Target, peptide-methionine (S)-S-oxide reductase from Lentisphaera: MTYPRFTFILISLLICGCTPKDETTLMVSSGCFWKVQGFFDENKNVISSTCGYTGGKSQNPTYENAKKNGHVEAVRIQIKEADYESVLKHFFENFPAKRIKAKNEMHGKMFRARIYYFDDKQKKLLAKLSAQYDDEETITVILAAQEFYTAEDDHQDWYKKRCKIN

Starting design, a 90-residue minibinder: NARILYELREALAEVEEYLERIKEAGSAEEAEEAYEEFKRKALFFKKMHYGAVEVLDDEVFEELKAKFYATHSEAEDVINEIEEADEAAQ

Folding the sequences together gives this model.
Amino acid sequence: MTYPRFTFILISLLICGCTPKDETTLMVSSGCFWKVQGFFDENKNVISSTCGYTGGKSQNPTYENAKKNGHVEAVRIQIKEADYESVLKHFFENFPAKRIKAKNEMHGKMFRARIYYFDDKQKKLLAKLSAQYDDEETITVILAAQEFYTAEDDHQDWYKKRCKIN
Amino acid sequence: NARILYELREALAEVEEYLERIKEAGSAEEAEEAYEEFKRKALFFKKMHYGAVEVLDDEVFEELKAKFYATHSEAEDVINEIEEADEAAQ
């Protein structure tokens, strides 16, 4: 009795089209990566998110030493390429840079986001969106992606672990 | 596109001029007024620069980007130092 196994061949037809080349990476730094990850995790189009460090000169940064070595806290986000623009627009419209003059961690400084591009298509789209959404108080920095170092497990999913609402 | 590049270089020169006005201000109030104008000039440059991403050569685009980010970062550092010094004097 072996015919149940051939049913799985039909299931493989249902998986067709789900390849890595249909996905892309969005990487964002905008203050505390707990808050940034929590924001993106509420977006249904986000496949996964990871907190980490980027932009500094040291390898193997930790939460305690990353800033001293020039790293910033960042979130690496996997999405479908088709969703890249809509996820970015949602970020520009709704993340704490809702034009709120909420004091960030840097006293007296304008709140800024850094968004990292992984190719020329992303660079061009980021430039257009930044020009559309930026104002005098919210300047978006666009940078070529650099090495990303995954943060410690205790820093992953912080909001989900401590917040009942999600 | 020589005209777009000319306009961008002129706009960036204005951003740089207002950075110098912040640094040369005779009071915290004067520095803050210069900084408000700096922000307007910076936004104007940035929107035009990023709007030209498809028109400029990549090397020129990145050159202007680097100069602008350096100027903007210095302006933020200078205004914060002036404000901190003023608060400490109060």

The site combined a target helix (K123 to A131), a loop containing the acidic D134 to E137, strand residues Y117 and V141 to L143, and a loop around M110. The binder faced it with its second and third helices. No binder here was made or assayed, and all structures and outcomes were computed. Each candidate was compared with the parent sequence, the best design up to that point. Replacements always refer to the binder.

## Candidate 1: Y50A

Y50A ranked far higher in the prediction. On helix 2, the tyrosine had rested against target A127, S130 and I142, whereas alanine touched only A127. Fewer contacts can make a better fit: the ring may have been too bulky to let the helices settle together. This candidate became the parent sequence.

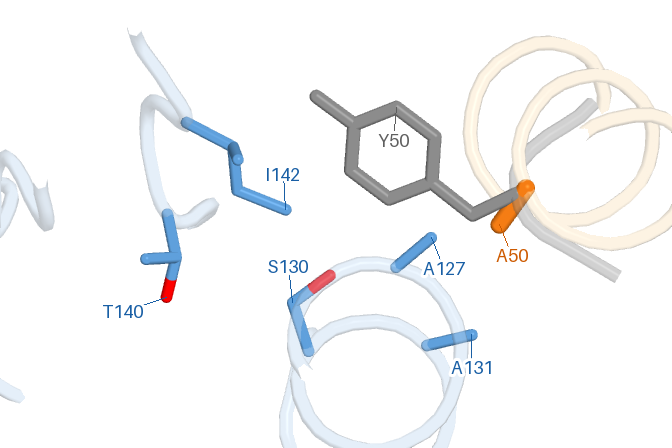
Y50A near target A127, S130 and I142, with the old side chain gray, the new one orange and target residues blue. The close-ups each come from a single predicted structure, whose polar contacts are dashed; the description keeps to bonds found in a majority of the models.

## Candidate 2: E59R/F61Y

E59R/F61Y was more likely to bind, by the model. Both positions lay on helix 3. Residue 59 had no lasting target contact in either form, and tyrosine at 61 lay against target K123 as phenylalanine had. Elsewhere, binder E54 gained a salt bridge to target K128. Neither replacement was tried alone, so the credit could not be divided, and both joined Y50A in the parent sequence.

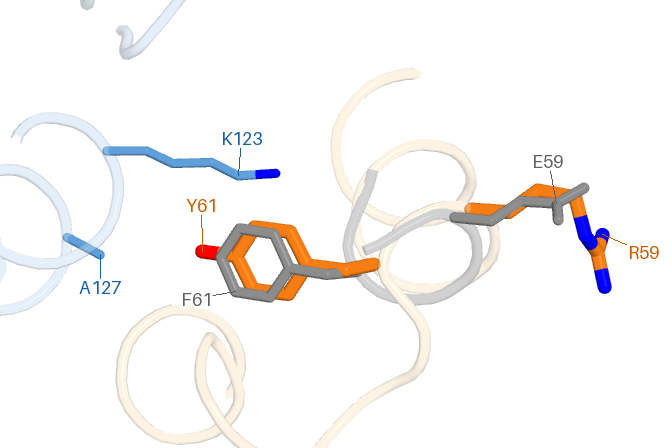
E59R/F61Y with target K123 and A127.

## Candidate 3: K39Y

K39Y came out far behind in the prediction. The helix 2 lysine had touched target M110 and E136 and formed a salt bridge with E137. Tyrosine gave up that bridge but reached further along the target loop, hydrogen bonding to the backbone of D135, T138 and I139. Meanwhile, binder F68 and H72 lost contact with target I139, suggesting that the ring intruded on existing packing.

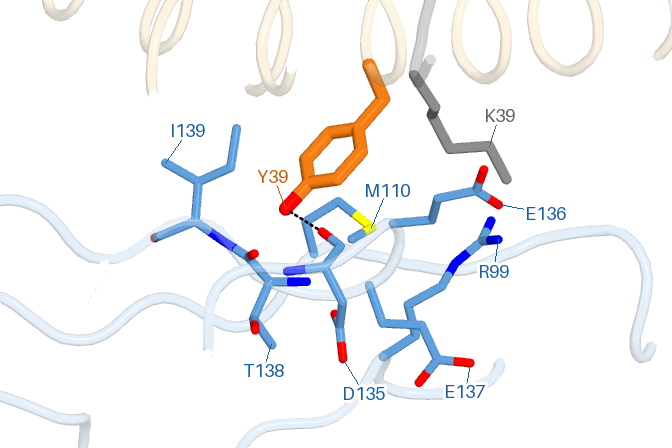
K39Y with target M110 and D135 to I139.

## Candidate 4: L43F

L43F was expected to hurt. Phenylalanine met the same target residues from helix 2 as leucine had, D134, D135 and E136, while binder K47 lost its packing against target A131. A rigid ring may have suited this acidic loop less well, though the contacts gave no clear cause.

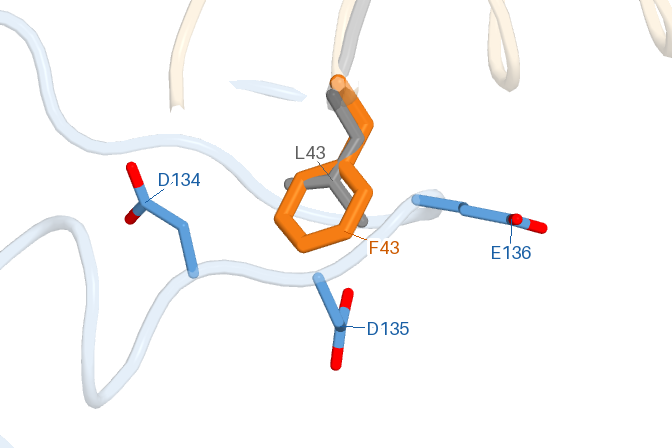
L43F beside target D134, D135 and E136.

## Candidate 5: E83W/E84R

E83W/E84R ranked about level with the parent sequence and was not kept. Late in helix 3, tryptophan touched target M106 as glutamate had, while arginine left target N104 and only grazed M106 and H107. Binder D77 also lost its salt bridge to target K109. This edge of the interface appeared tolerant, although opposing effects could have cancelled.

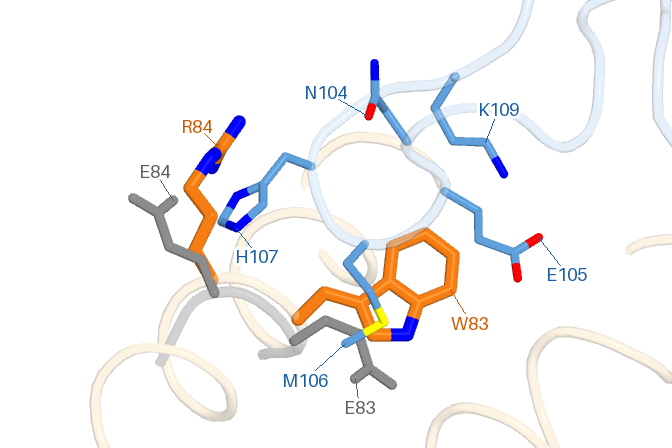
E83W/E84R near target N104, M106 and H107.

## Candidate 6: Y18W

The predicted effect of Y18W was neutral. Neither ring kept up any contact with the target from this position on helix 1, so the larger one had little to offer the interface.

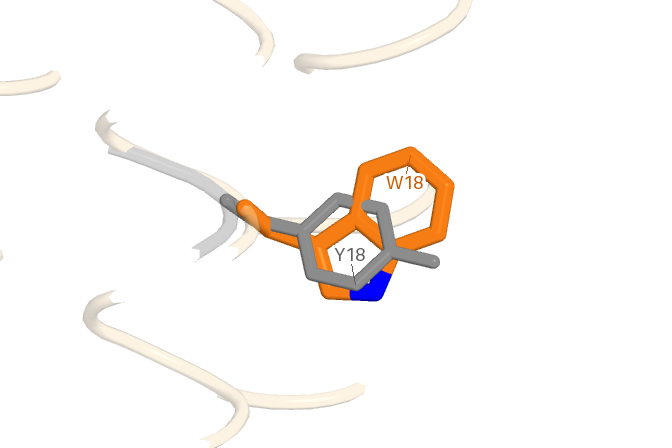
Y18W, with no target residue near enough to draw.

## Candidate 7: K39G

K39G left the predicted ranking essentially unchanged. Glycine only brushed target E136, giving up the packing on M110 and the salt bridge to E137. The lysine therefore seemed dispensable, which suggested that the penalty for K39Y came from the added ring more than from the lost charge.

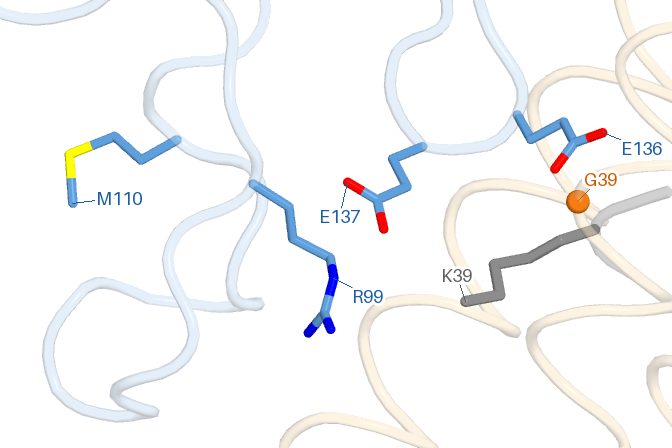
K39G with target M110, E136 and E137.

## Candidate 8: E54D

E54D came out even in the prediction. In the loop between binder helices 2 and 3, the shorter acid still touched target K124 and moved its salt bridge from K128 to K124. With lysines on successive turns of the target helix, either acid could find a partner.

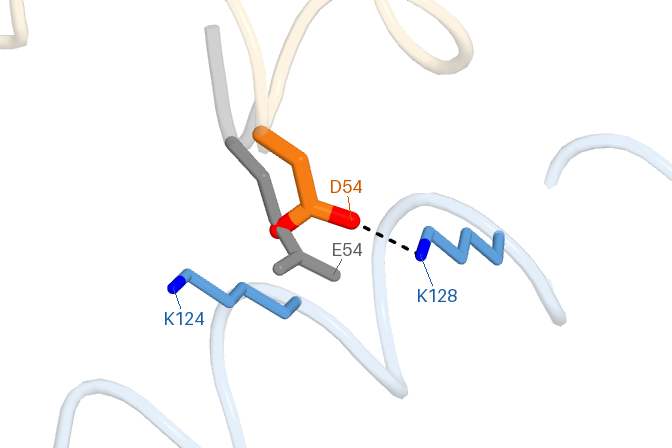
E54D with target K124 and K128.

## Candidate 9: E76Q

E76Q was expected neither to help nor to hurt. On helix 3, glutamine stayed against target K109 but lost the glutamate's packing and backbone hydrogen bond with M110. Neither those contacts nor the negative charge appeared essential.

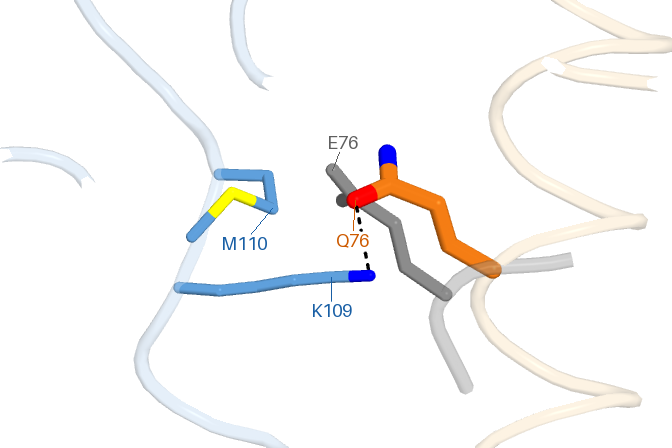
E76Q beside target K109 and M110.

## Candidate 10: E32D/Y61K

E32D/Y61K was far less likely to bind, by the model. On helix 2, E32 had hydrogen bonded to target H107, and on helix 3, Y61 had lain against target K123. The candidate could not be placed reliably on the target, so its contacts were unknown. Aspartate might have fallen short of H107, or lysine might have repelled K123, but the paired change could not separate these possibilities.

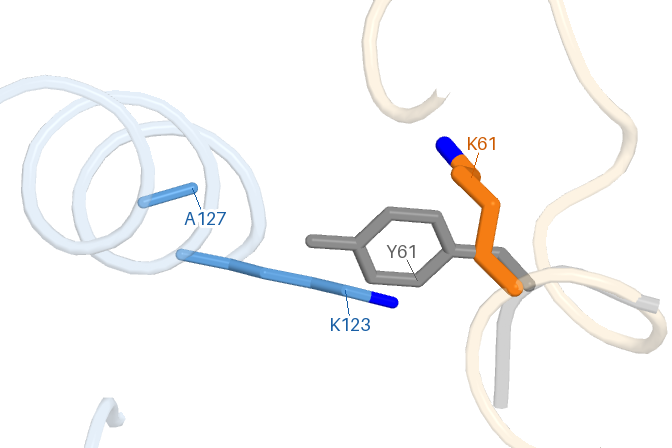
Y61K near target K123 and A127, with the variant overlaid on the earlier design's pose.

## Candidate 11: D58E

D58E made no appreciable difference to the prediction. Early in helix 3, both acids formed a salt bridge with target K123, whose flexible side chain could presumably accommodate either length.

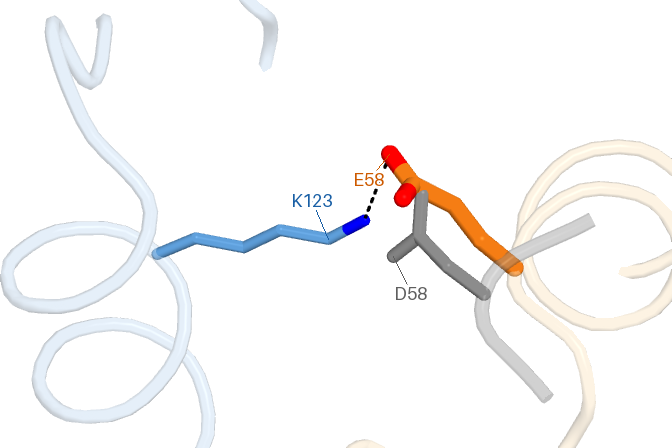
D58E with target K123.

## Candidate 12: V53A

The predicted effect of V53A was strongly negative. Near the end of helix 2, valine had nestled against target K123, K124 and A127, while alanine scarcely reached A127. Lysine side chains have hydrocarbon stems, and valine probably filled the nonpolar space between them. Alanine thus had opposite predicted effects at 50 and 53, just one helical turn apart.

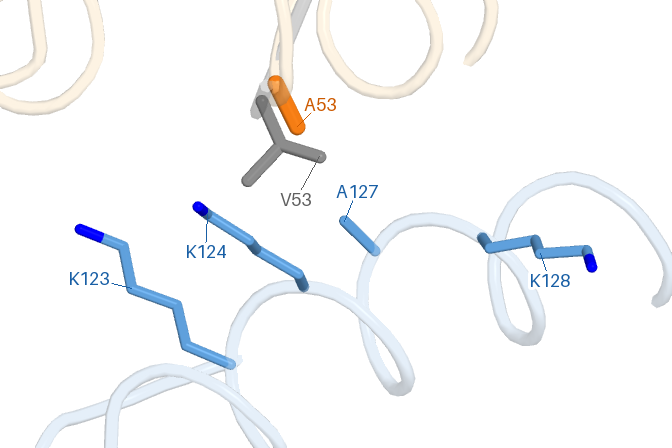
V53A with target K123, K124 and A127.

## Candidate 13: Y69H

Y69H ranked far lower in the prediction. From helix 3, tyrosine had covered target V141 and L143 and hydrogen bonded to the backbone of I142. Histidine held no persistent target contact, and the binder shifted position. The smaller, more polar ring probably could not supply both the hydrophobic surface and the reach that this strand called for.

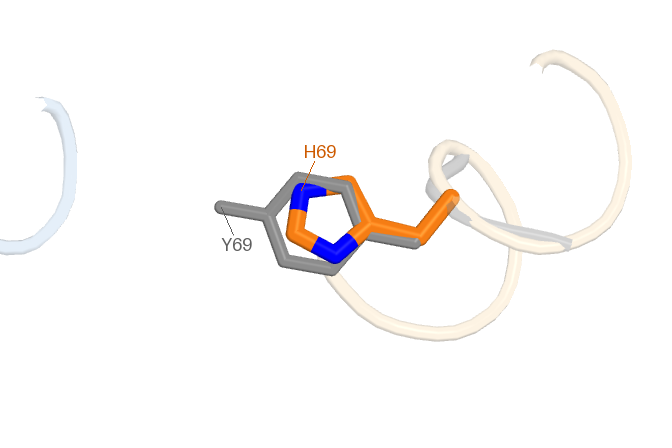
Y69H, with the old binder overlaid on the new pose and no target residue near enough to draw.

## Candidate 14: K65R

K65R was expected to hurt considerably. Arginine on helix 3 kept the lysine's hydrogen bond to the backbone of target I142. However, the binder moved, Y69 lost its packing on target L143, and E54 lost its salt bridge to target K128. The broader guanidinium group may have fitted poorly against the strand despite carrying the same charge.

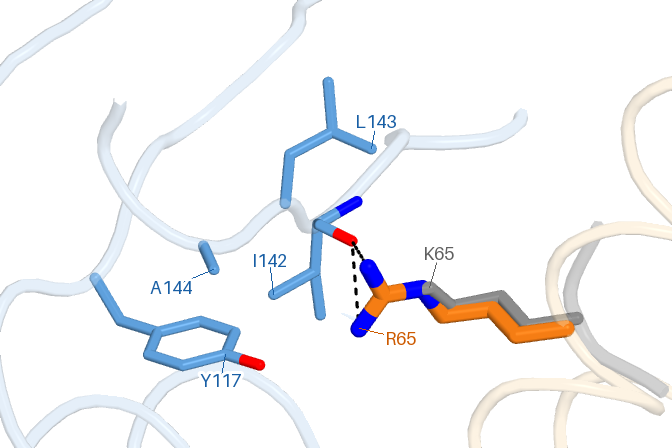
K65R near target Y117, I142 and L143.

## Candidate 15: A28V

A28V came out neither ahead nor behind in the prediction. This helix 2 position made no sustained target contact with either side chain, consistent with the lack of effect, and the parent sequence stood.

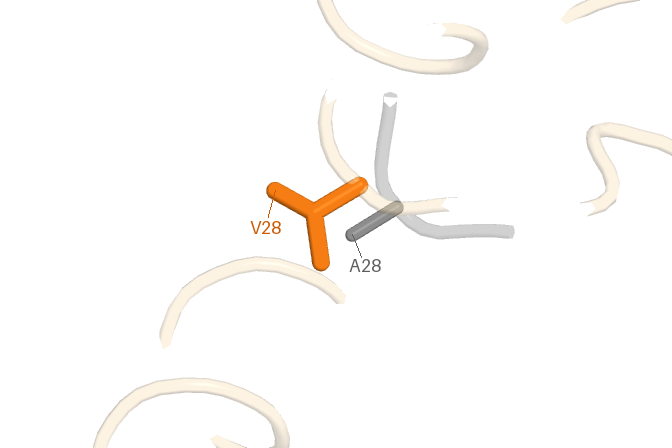
A28V, with no target residue near enough to draw.

## The final design

The best design was candidate 2, carrying Y50A/E59R/F61Y. It ranked far above the start, with a confidently predicted interface.

Final sequence: NARILYELREALAEVEEYLERIKEAGSAEEAEEAYEEFKRKALFFKKMHAGAVEVLDDRVYEELKAKFYATHSEAEDVINEIEEADEAAQ

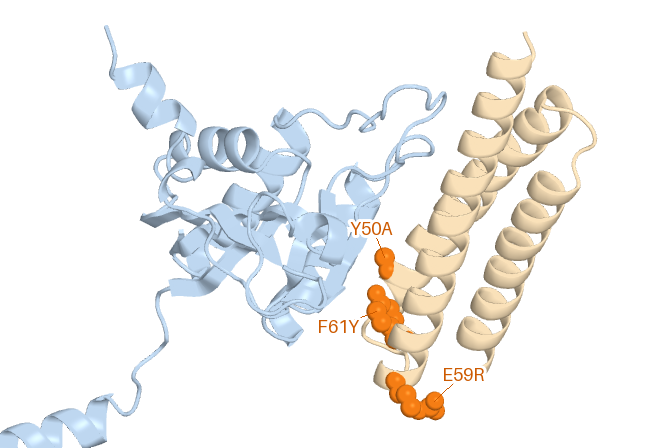
The final complex, with the target pale blue, the binder pale orange and the side chains at 50, 59 and 61 as orange spheres.

## What this target wants from a binder

Against the target helix, the predictions favored a small side chain at binder position 50 and the fuller nonpolar valine at 53. Against the strand, they favored lysine at 65 and tyrosine at 69, both hydrogen bonding to the backbone of target I142. Leucine was preferred to phenylalanine at 43, beside the acidic loop. Keeping E32 and an aromatic residue at 61 was the safer choice, though their separate contributions remained unresolved.

Either acid served at binder positions 54 and 58, facing the target's lysines, and positions 18, 28, 76, 83 and 84 tolerated the replacements tried. The predictions argued against rings at 39, 43 and 50, against shrinking 53 or 69, and against arginine at 65. Overall, they favored side chains sized to their space over a longer list of contacts.